# Designing a helical minibinder for a DUF4760 protein

The target was a DUF4760 domain-containing protein from Burkholderiaceae, or possibly one domain of it. Its largely helical site included a hydrophobic patch (Phe36, Phe40, Leu142, Val144), a stretch from Met47 to Val55, and the acidic residues Glu44, Glu125 and Asp132.

Target sequence: MQVGAAALSPIIAVVGGWIAWQQVRINRNKLKLDRFDKRFAVHEAAMTFAASVVVNGDLSLTALDEFLAQTRGARFLVSKAVADYLEELHLNAVKFRAVRRSLERVSIPDQERTEYGDRLTEMTEWFQKQLDVIPEKFAPFLSVDDI

The 94-residue binder met this site with its first two helices.

Starting binder sequence: MKKILARKFEEDKEAVKVLKELMKLIKEAGNDKEAKKELKKLAKELLDAYKEFSRATISALKNPRKLRKAWKVYRKLAYLIEKIIRIIREIKRQ

Modelled complex:
Amino acid sequence: MQVGAAALSPIIAVVGGWIAWQQVRINRNKLKLDRFDKRFAVHEAAMTFAASVVVNGDLSLTALDEFLAQTRGARFLVSKAVADYLEELHLNAVKFRAVRRSLERVSIPDQERTEYGDRLTEMTEWFQKQLDVIPEKFAPFLSVDDI
Amino acid sequence: MKKILARKFEEDKEAVKVLKELMKLIKEAGNDKEAKKELKKLAKELLDAYKEFSRATISALKNPRKLRKAWKVYRKLAYLIEKIIRIIREIKRQ
């Protein structure tokens, strides 16, 4: 064994260990930021979706499709409970649109028109309440301290 | 970045509070079509500003160089919220 080779082996091990530790640290930080970014985007998609229903009093098929696309994977990304809630939000939005389209039919009796109108009002108020619920559902997954 | 996120969550609460006040006033306007039209216009402006701040915050999370733009959009939303609060107060005085 050469004297130079014996002295270099511990140095190479320390340098190699330091490099490996830096790679682990960099990868961990990237994963935390990527996860937070995606969770935040899902939260914002839900908030803007609910607020749009409240303000516009209507909802397009395109908006429904975009909401599904923006929240897809929430079960894996956030939690089963949040994903189930987002499915409830989506289902209520589909029902809202169906009632809205029923009101737009030309030949609807006045009694049914009033009933559908009352249902739309109830559903709009439900979406308005969701603007408080969404932040509470996401709060455990959007800690600023985690980033 | 933590500062802009804290502001985002605070503005969420304030924007929701103001939107609820606007929707209540729209309901109370009853058959006054002109009042409803003006109140709905304010609600749409608030929604648009909220969406802009939402997108700007998401962009800043992905690219920290966009943080300055997110602060500019924050200030626009904050100004609009204050303007709408003053309008709501004036309506309630009548």

All structures were predicted and all outcomes came from a computed interface score, with nothing confirmed by experiment. Each mutant was made from, and compared with, the baseline, meaning the best design so far. Substitutions always refer to the binder.

## 1. Leu19Ile/Lys27Arg/Ser54Asp

Leu19 lay against target Val55, Lys27 formed a salt bridge with target Glu125, and Ser54 hydrogen-bonded to target Glu44. The mutant was far inferior by the score, and no reliable complex was predicted. Asp54 may have been repelled by target Glu44, although its effect was not isolated.

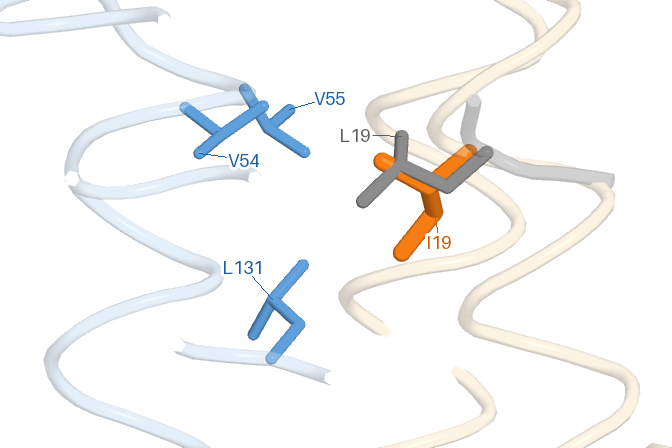
Leu19Ile is shown near target Val54, Val55 and Leu131, with the old side chain gray, the new one orange and target residues blue. The close-ups each come from a single predicted structure, whose polar contacts are dashed; a bond that most other predictions lack is treated as absent in the text.

## 2. Asp12Pro/Lys20Ile

In the first helix, Asp12 sat near the like-charged target Glu44, while Lys20 touched target Gln128 and paired with Asp132. The calculation strongly disfavored this mutant and left its placement uncertain. Proline probably disturbed the helix, and isoleucine could not keep the salt bridge.

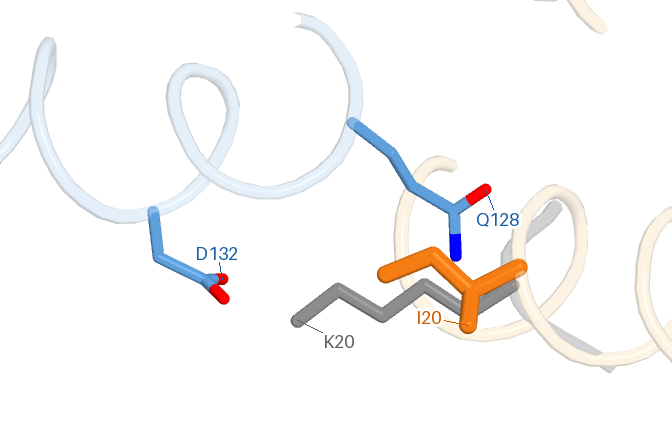
Lys20Ile is overlaid on the baseline pose beside target Gln128 and Asp132.

## 3. Phe9Pro/Ala43Ser/Ser54Glu

Phe9 nestled against target Phe40, Leu142 and Val144, Ala43 touched target Val55, and Ser54 bonded to target Glu44. This combination was much inferior by the score, with no dependable binding mode. Losing the aromatic ring, putting proline in a helix and pointing one glutamate at another were all plausible liabilities.

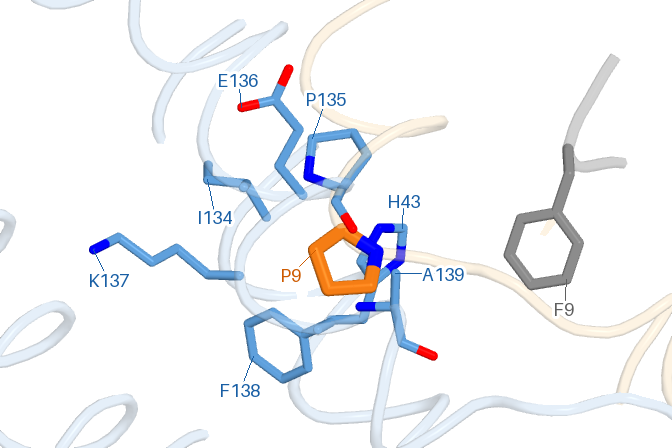
Phe9Pro is overlaid on the baseline pose, with target His43 and Ile134 through Ala139.

## 4. Phe9Ala/Ala43Tyr/Lys51Arg

Phe9 filled the hydrophobic patch, Ala43 faced target Val55, and Lys51 touched target Thr48 and hydrogen-bonded to Ser52. The mutant was heavily disfavored by the calculation and could not be placed confidently. Alanine likely left a gap at position 9, while tyrosine may have crowded position 43.

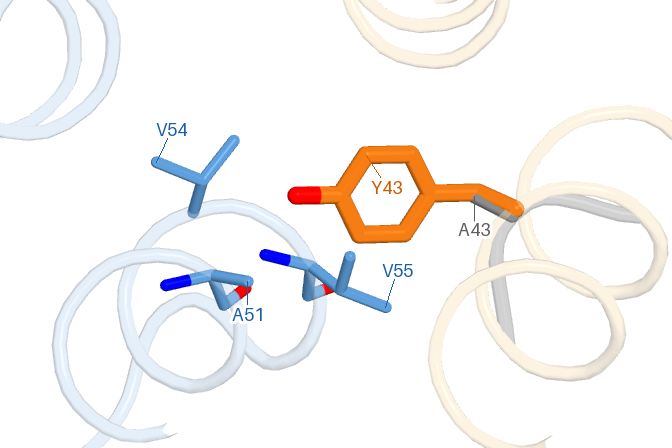
Ala43Tyr is overlaid on the baseline pose near target Ala51, Val54 and Val55.

## 5. Lys8Arg/Phe9Leu/Lys20His

Lys8 and Phe9 both contacted target Phe40, and Lys8 and Lys20 formed salt bridges with target Glu44 and Asp132, respectively. By the score, the result was far inferior.

Arg8 preserved the lysine's contacts, and His20 hydrogen-bonded to target Gln128 and Asp132 in place of the salt bridge. Leu9 only grazed target Leu142 and Val144, and both it and binder Leu5 lost target Phe40. Leucine was probably too small here, though the lost charge pair may also have mattered.

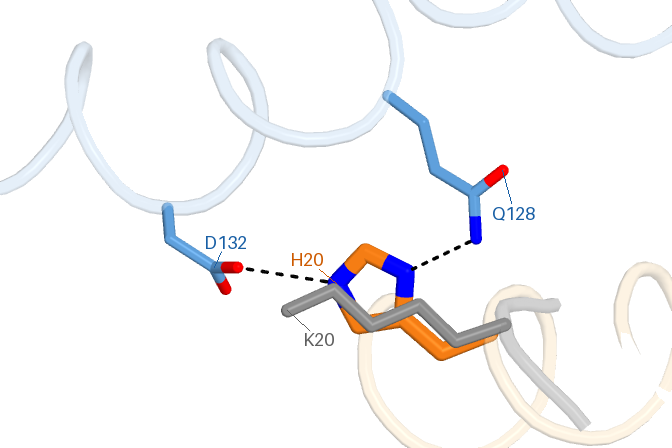
Lys20His is shown with target Gln128 and Asp132.

## 6. Leu5Ile/Met23Gly/Leu47Phe

Leu5 rested on target Phe36 and Phe40, Met23 on target Val54, and Leu47 on target Ala51, Ser52 and Val55. The calculation disfavored the mutant by a wide margin.

Ile5 additionally reached target Ile147, and Phe47 reached target Thr48, but Gly23 made no lasting contact. Binder Tyr50 came away from target Met47 and Thr48, and Lys51 lost its hydrogen bond. Glycine, which removes packing and loosens helices, was a likely contributor.

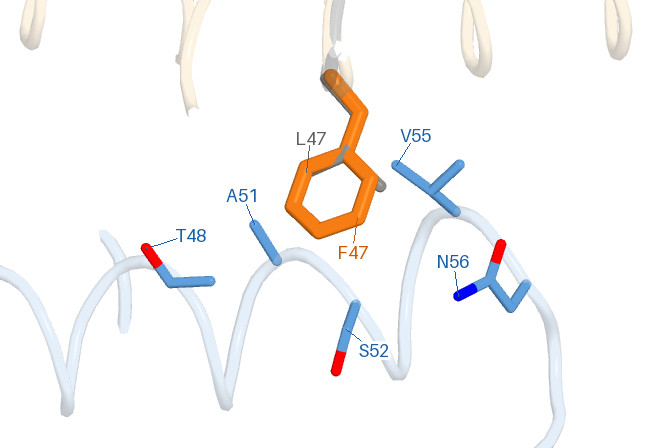
Leu47Phe is shown with target Thr48, Ala51, Ser52 and Val55.

## 7. Lys2Arg/Phe9His/Leu47Ile

Lys2 touched target Val144, Phe9 occupied the adjoining patch, and Leu47 covered target Ala51, Ser52 and Val55. This mutant proved greatly inferior by the score and yielded no trustworthy complex. Histidine was perhaps too polar for position 9, and isoleucine's branching may have fitted position 47 poorly.

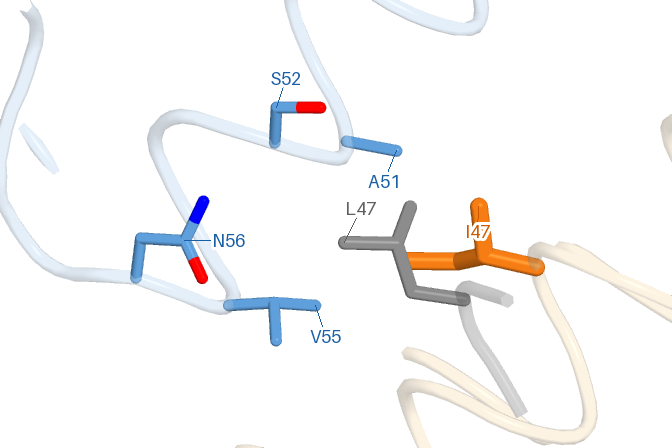
Leu47Ile is shown near target Ala51, Ser52, Val55 and Asn56.

## 8. Leu47His/Lys62Asn

In the second helix, Leu47 lay across target Ala51, Ser52 and Val55, whereas Lys62 only brushed target Asp37. The pair was disfavored by the calculation.

His47 kept the packing and hydrogen-bonded to the backbone of target Thr48 and Ser52, while binder Lys51 lost its bond to Ser52. Asn62 remained marginal. The new bonds may not have repaid the cost of burying a polar ring, but the contacts did not settle the cause.

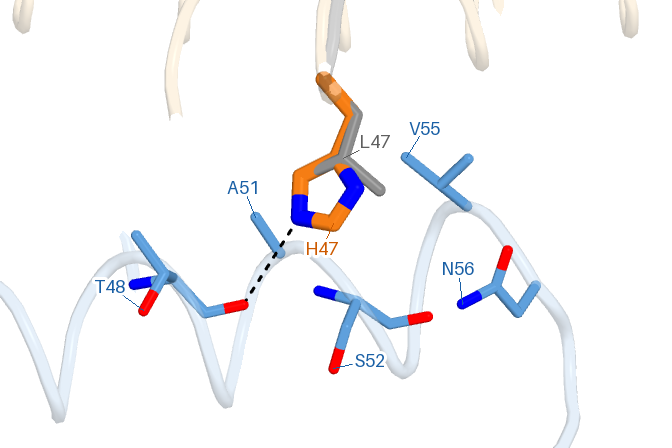
Leu47His is shown with target Thr48, Ala51, Ser52 and Val55.

## 9. Leu5Ala/Met23Tyr/Leu47Lys

All three original residues provided nonpolar packing: Leu5 on target Phe36 and Phe40, Met23 on target Val54, and Leu47 around target Ala51. The score rated the mutant far inferior, and its position on the target was unresolved. Shortening residue 5 and putting a charge on a largely nonpolar surface could each have hurt.

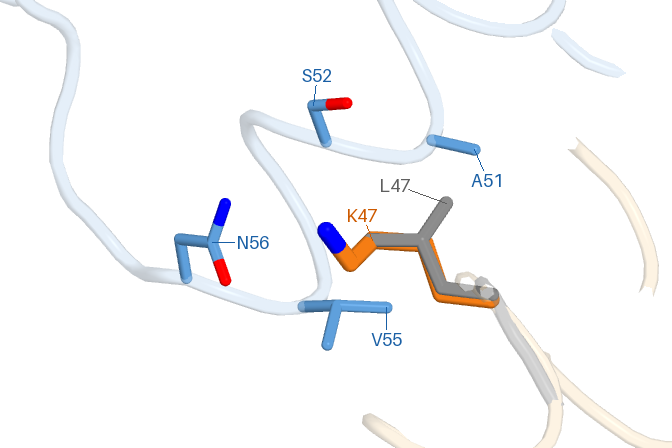
Leu47Lys is overlaid on the baseline pose near target Ala51, Ser52 and Val55.

## 10. Ala6Glu/Arg55Gln

Neither Ala6 nor Arg55 of the binder had a consistent contact with the target. The calculation favored this mutant, and both substitutions were carried into the new baseline.

Glu6 just grazed target Val144, and Gln55 stayed clear of the target, so the contacts did not explain the gain.

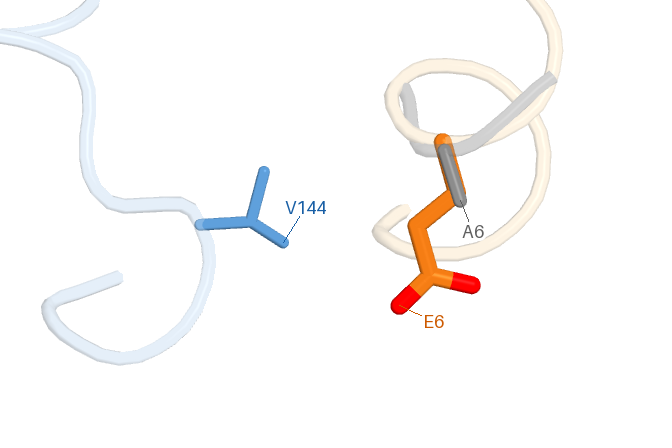
Ala6Glu is shown beside target Val144.

## 11. Lys8Met/Tyr50Leu

Lys8 leaned on target Phe40 and paired with Glu44, while Tyr50 covered target Met47 and Thr48. Against the new baseline, the mutant was much inferior by the score and lacked a credible pose. Methionine could not form the salt bridge, and leucine probably covered less surface than tyrosine.

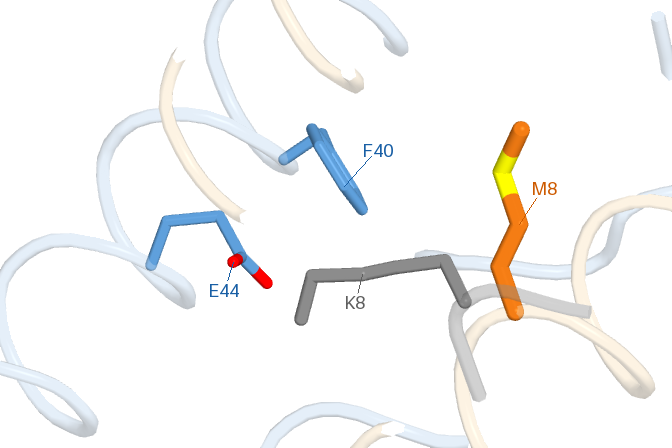
Lys8Met is overlaid on the baseline pose with target Phe40 and Glu44.

## 12. Ala43Val/Leu47Glu

Ala43 and Leu47 both touched target Val55, with Leu47 extending to Ala51 and Ser52. The calculation strongly disfavored the pair, and no convincing complex emerged. Burying a carboxylate without a positive partner was likely costly, and valine suits a helix less well than alanine.

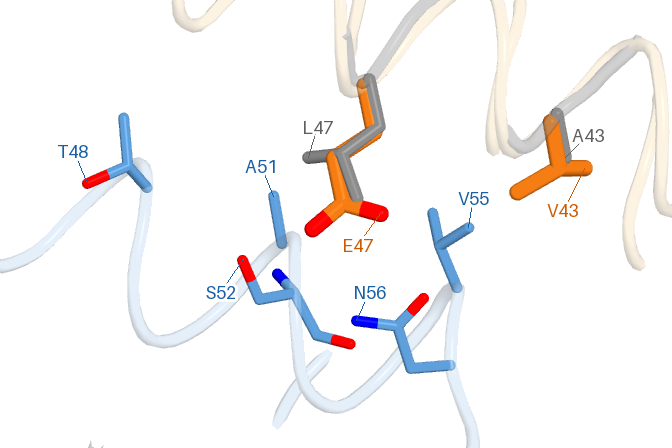
Leu47Glu and Ala43Val are overlaid on the baseline pose near target Ala51, Ser52 and Val55.

## 13. Lys8Glu/Lys20Asp/Met23Tyr

Lys8 and Lys20 paired with target Glu44 and Asp132, and Met23 now touched both target Val54 and Gln128. The mutant was far inferior by the score, with no well-defined binding mode. The charge reversals probably turned both attractions into repulsions, leaving the effect of Tyr23 unknown.

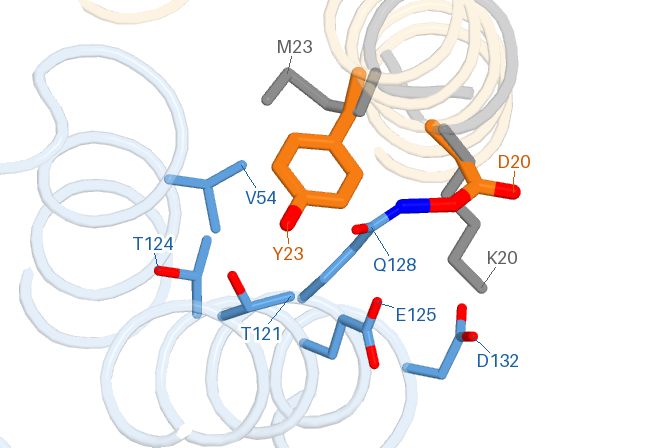
Met23Tyr and Lys20Asp are shown near target Val54, Glu125, Gln128 and Asp132.

## 14. Leu5Ile/Glu38Leu/Leu47Tyr

Leu5 contacted target Phe36 and Phe40, Glu38 had no stable target partner, and Leu47 met target Ala51, Ser52 and Val55. This mutant was superior by the score and became the baseline, retaining all three substitutions.

Ile5 added target Val144 and Ile147. Tyr47 kept leucine's contacts, packed against target Thr48 and hydrogen-bonded to its backbone, while Leu38 stayed off the interface. Binder Glu6 settled onto target Val144 as Phe9 left it, Leu19 gained target Val54, and Lys51 lost its contacts.

Tyrosine plausibly helped by combining a broad ring with a hydrogen bond, but no substitution could be credited alone. Ile5 had also appeared in mutant 6, so it was no guarantee of improvement.

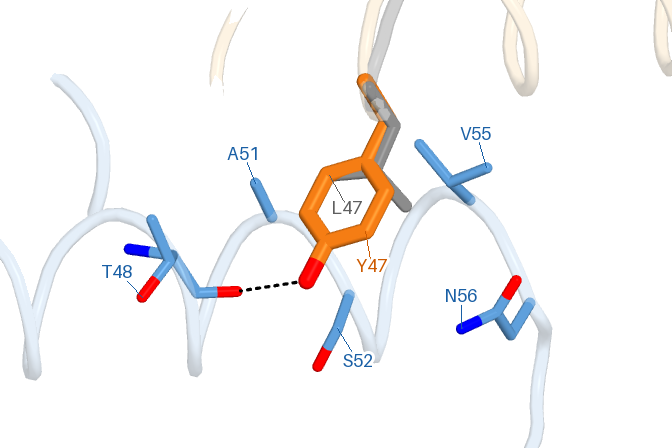
Leu47Tyr is shown with target Thr48, Ala51, Ser52 and Val55.

## 15. Lys2Gln/Val16Leu

Lys2 touched target Val144 and by now formed a salt bridge with Asp145, while Val16 rested on target Leu131. The calculation disfavored this mutant.

Gln2 packed against target Val144 and Ile147 and hydrogen-bonded to their backbone, but gave up the salt bridge. Leu16 additionally reached target Asp132, and binder Leu19 lost target Val54. The missing charge pair, or a shift caused by the larger leucine, may have outweighed the new contacts.

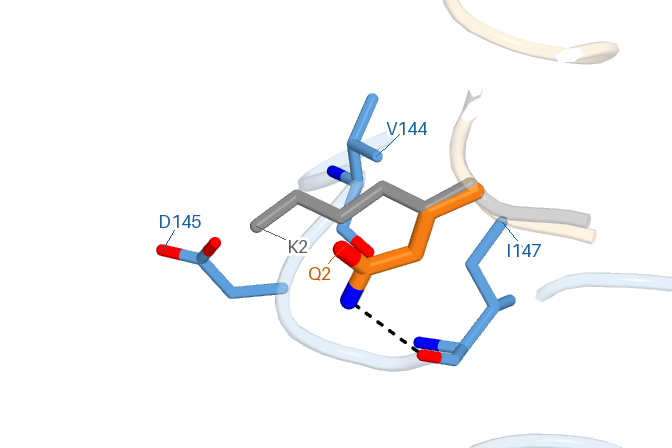
Lys2Gln is shown with target Val144, Asp145 and Ile147.

## What the predictions favored

The best design was mutant 14, carrying Leu5Ile/Ala6Glu/Glu38Leu/Leu47Tyr/Arg55Gln. It was superior to the start by the score, and its interface was predicted with confidence.

Final binder sequence: MKKIIERKFEEDKEAVKVLKELMKLIKEAGNDKEAKKLLKKLAKELYDAYKEFSQATISALKNPRKLRKAWKVYRKLAYLIEKIIRIIREIKRQ

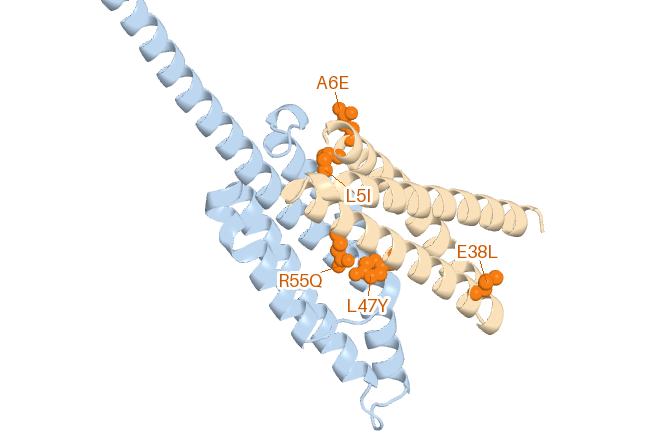
The final complex is shown with the target pale blue, the binder pale orange and side chains differing from the start as orange spheres.

Because substitutions always came in groups, these preferences were inferences. The predictions favored hydrophobic coverage of the patch around target Phe40, supplied by binder Ile5, Phe9, Ile58 and Leu61. Every mutant that replaced Phe9 fared far worse. The target's Met47 to Val55 stretch suited nonpolar chains at binder positions 19 and 23 and tyrosines at 47 and 50.

The calculation also favored positive residues at binder positions 2, 8, 20 and 27, facing target Asp145, Glu44, Asp132 and Glu125, and a small hydrogen-bond donor at 54. The features to avoid were proline or glycine in the contact helices, smaller side chains at 5 or 9, a charge at 47, and acidic residues at 8, 20 or 54.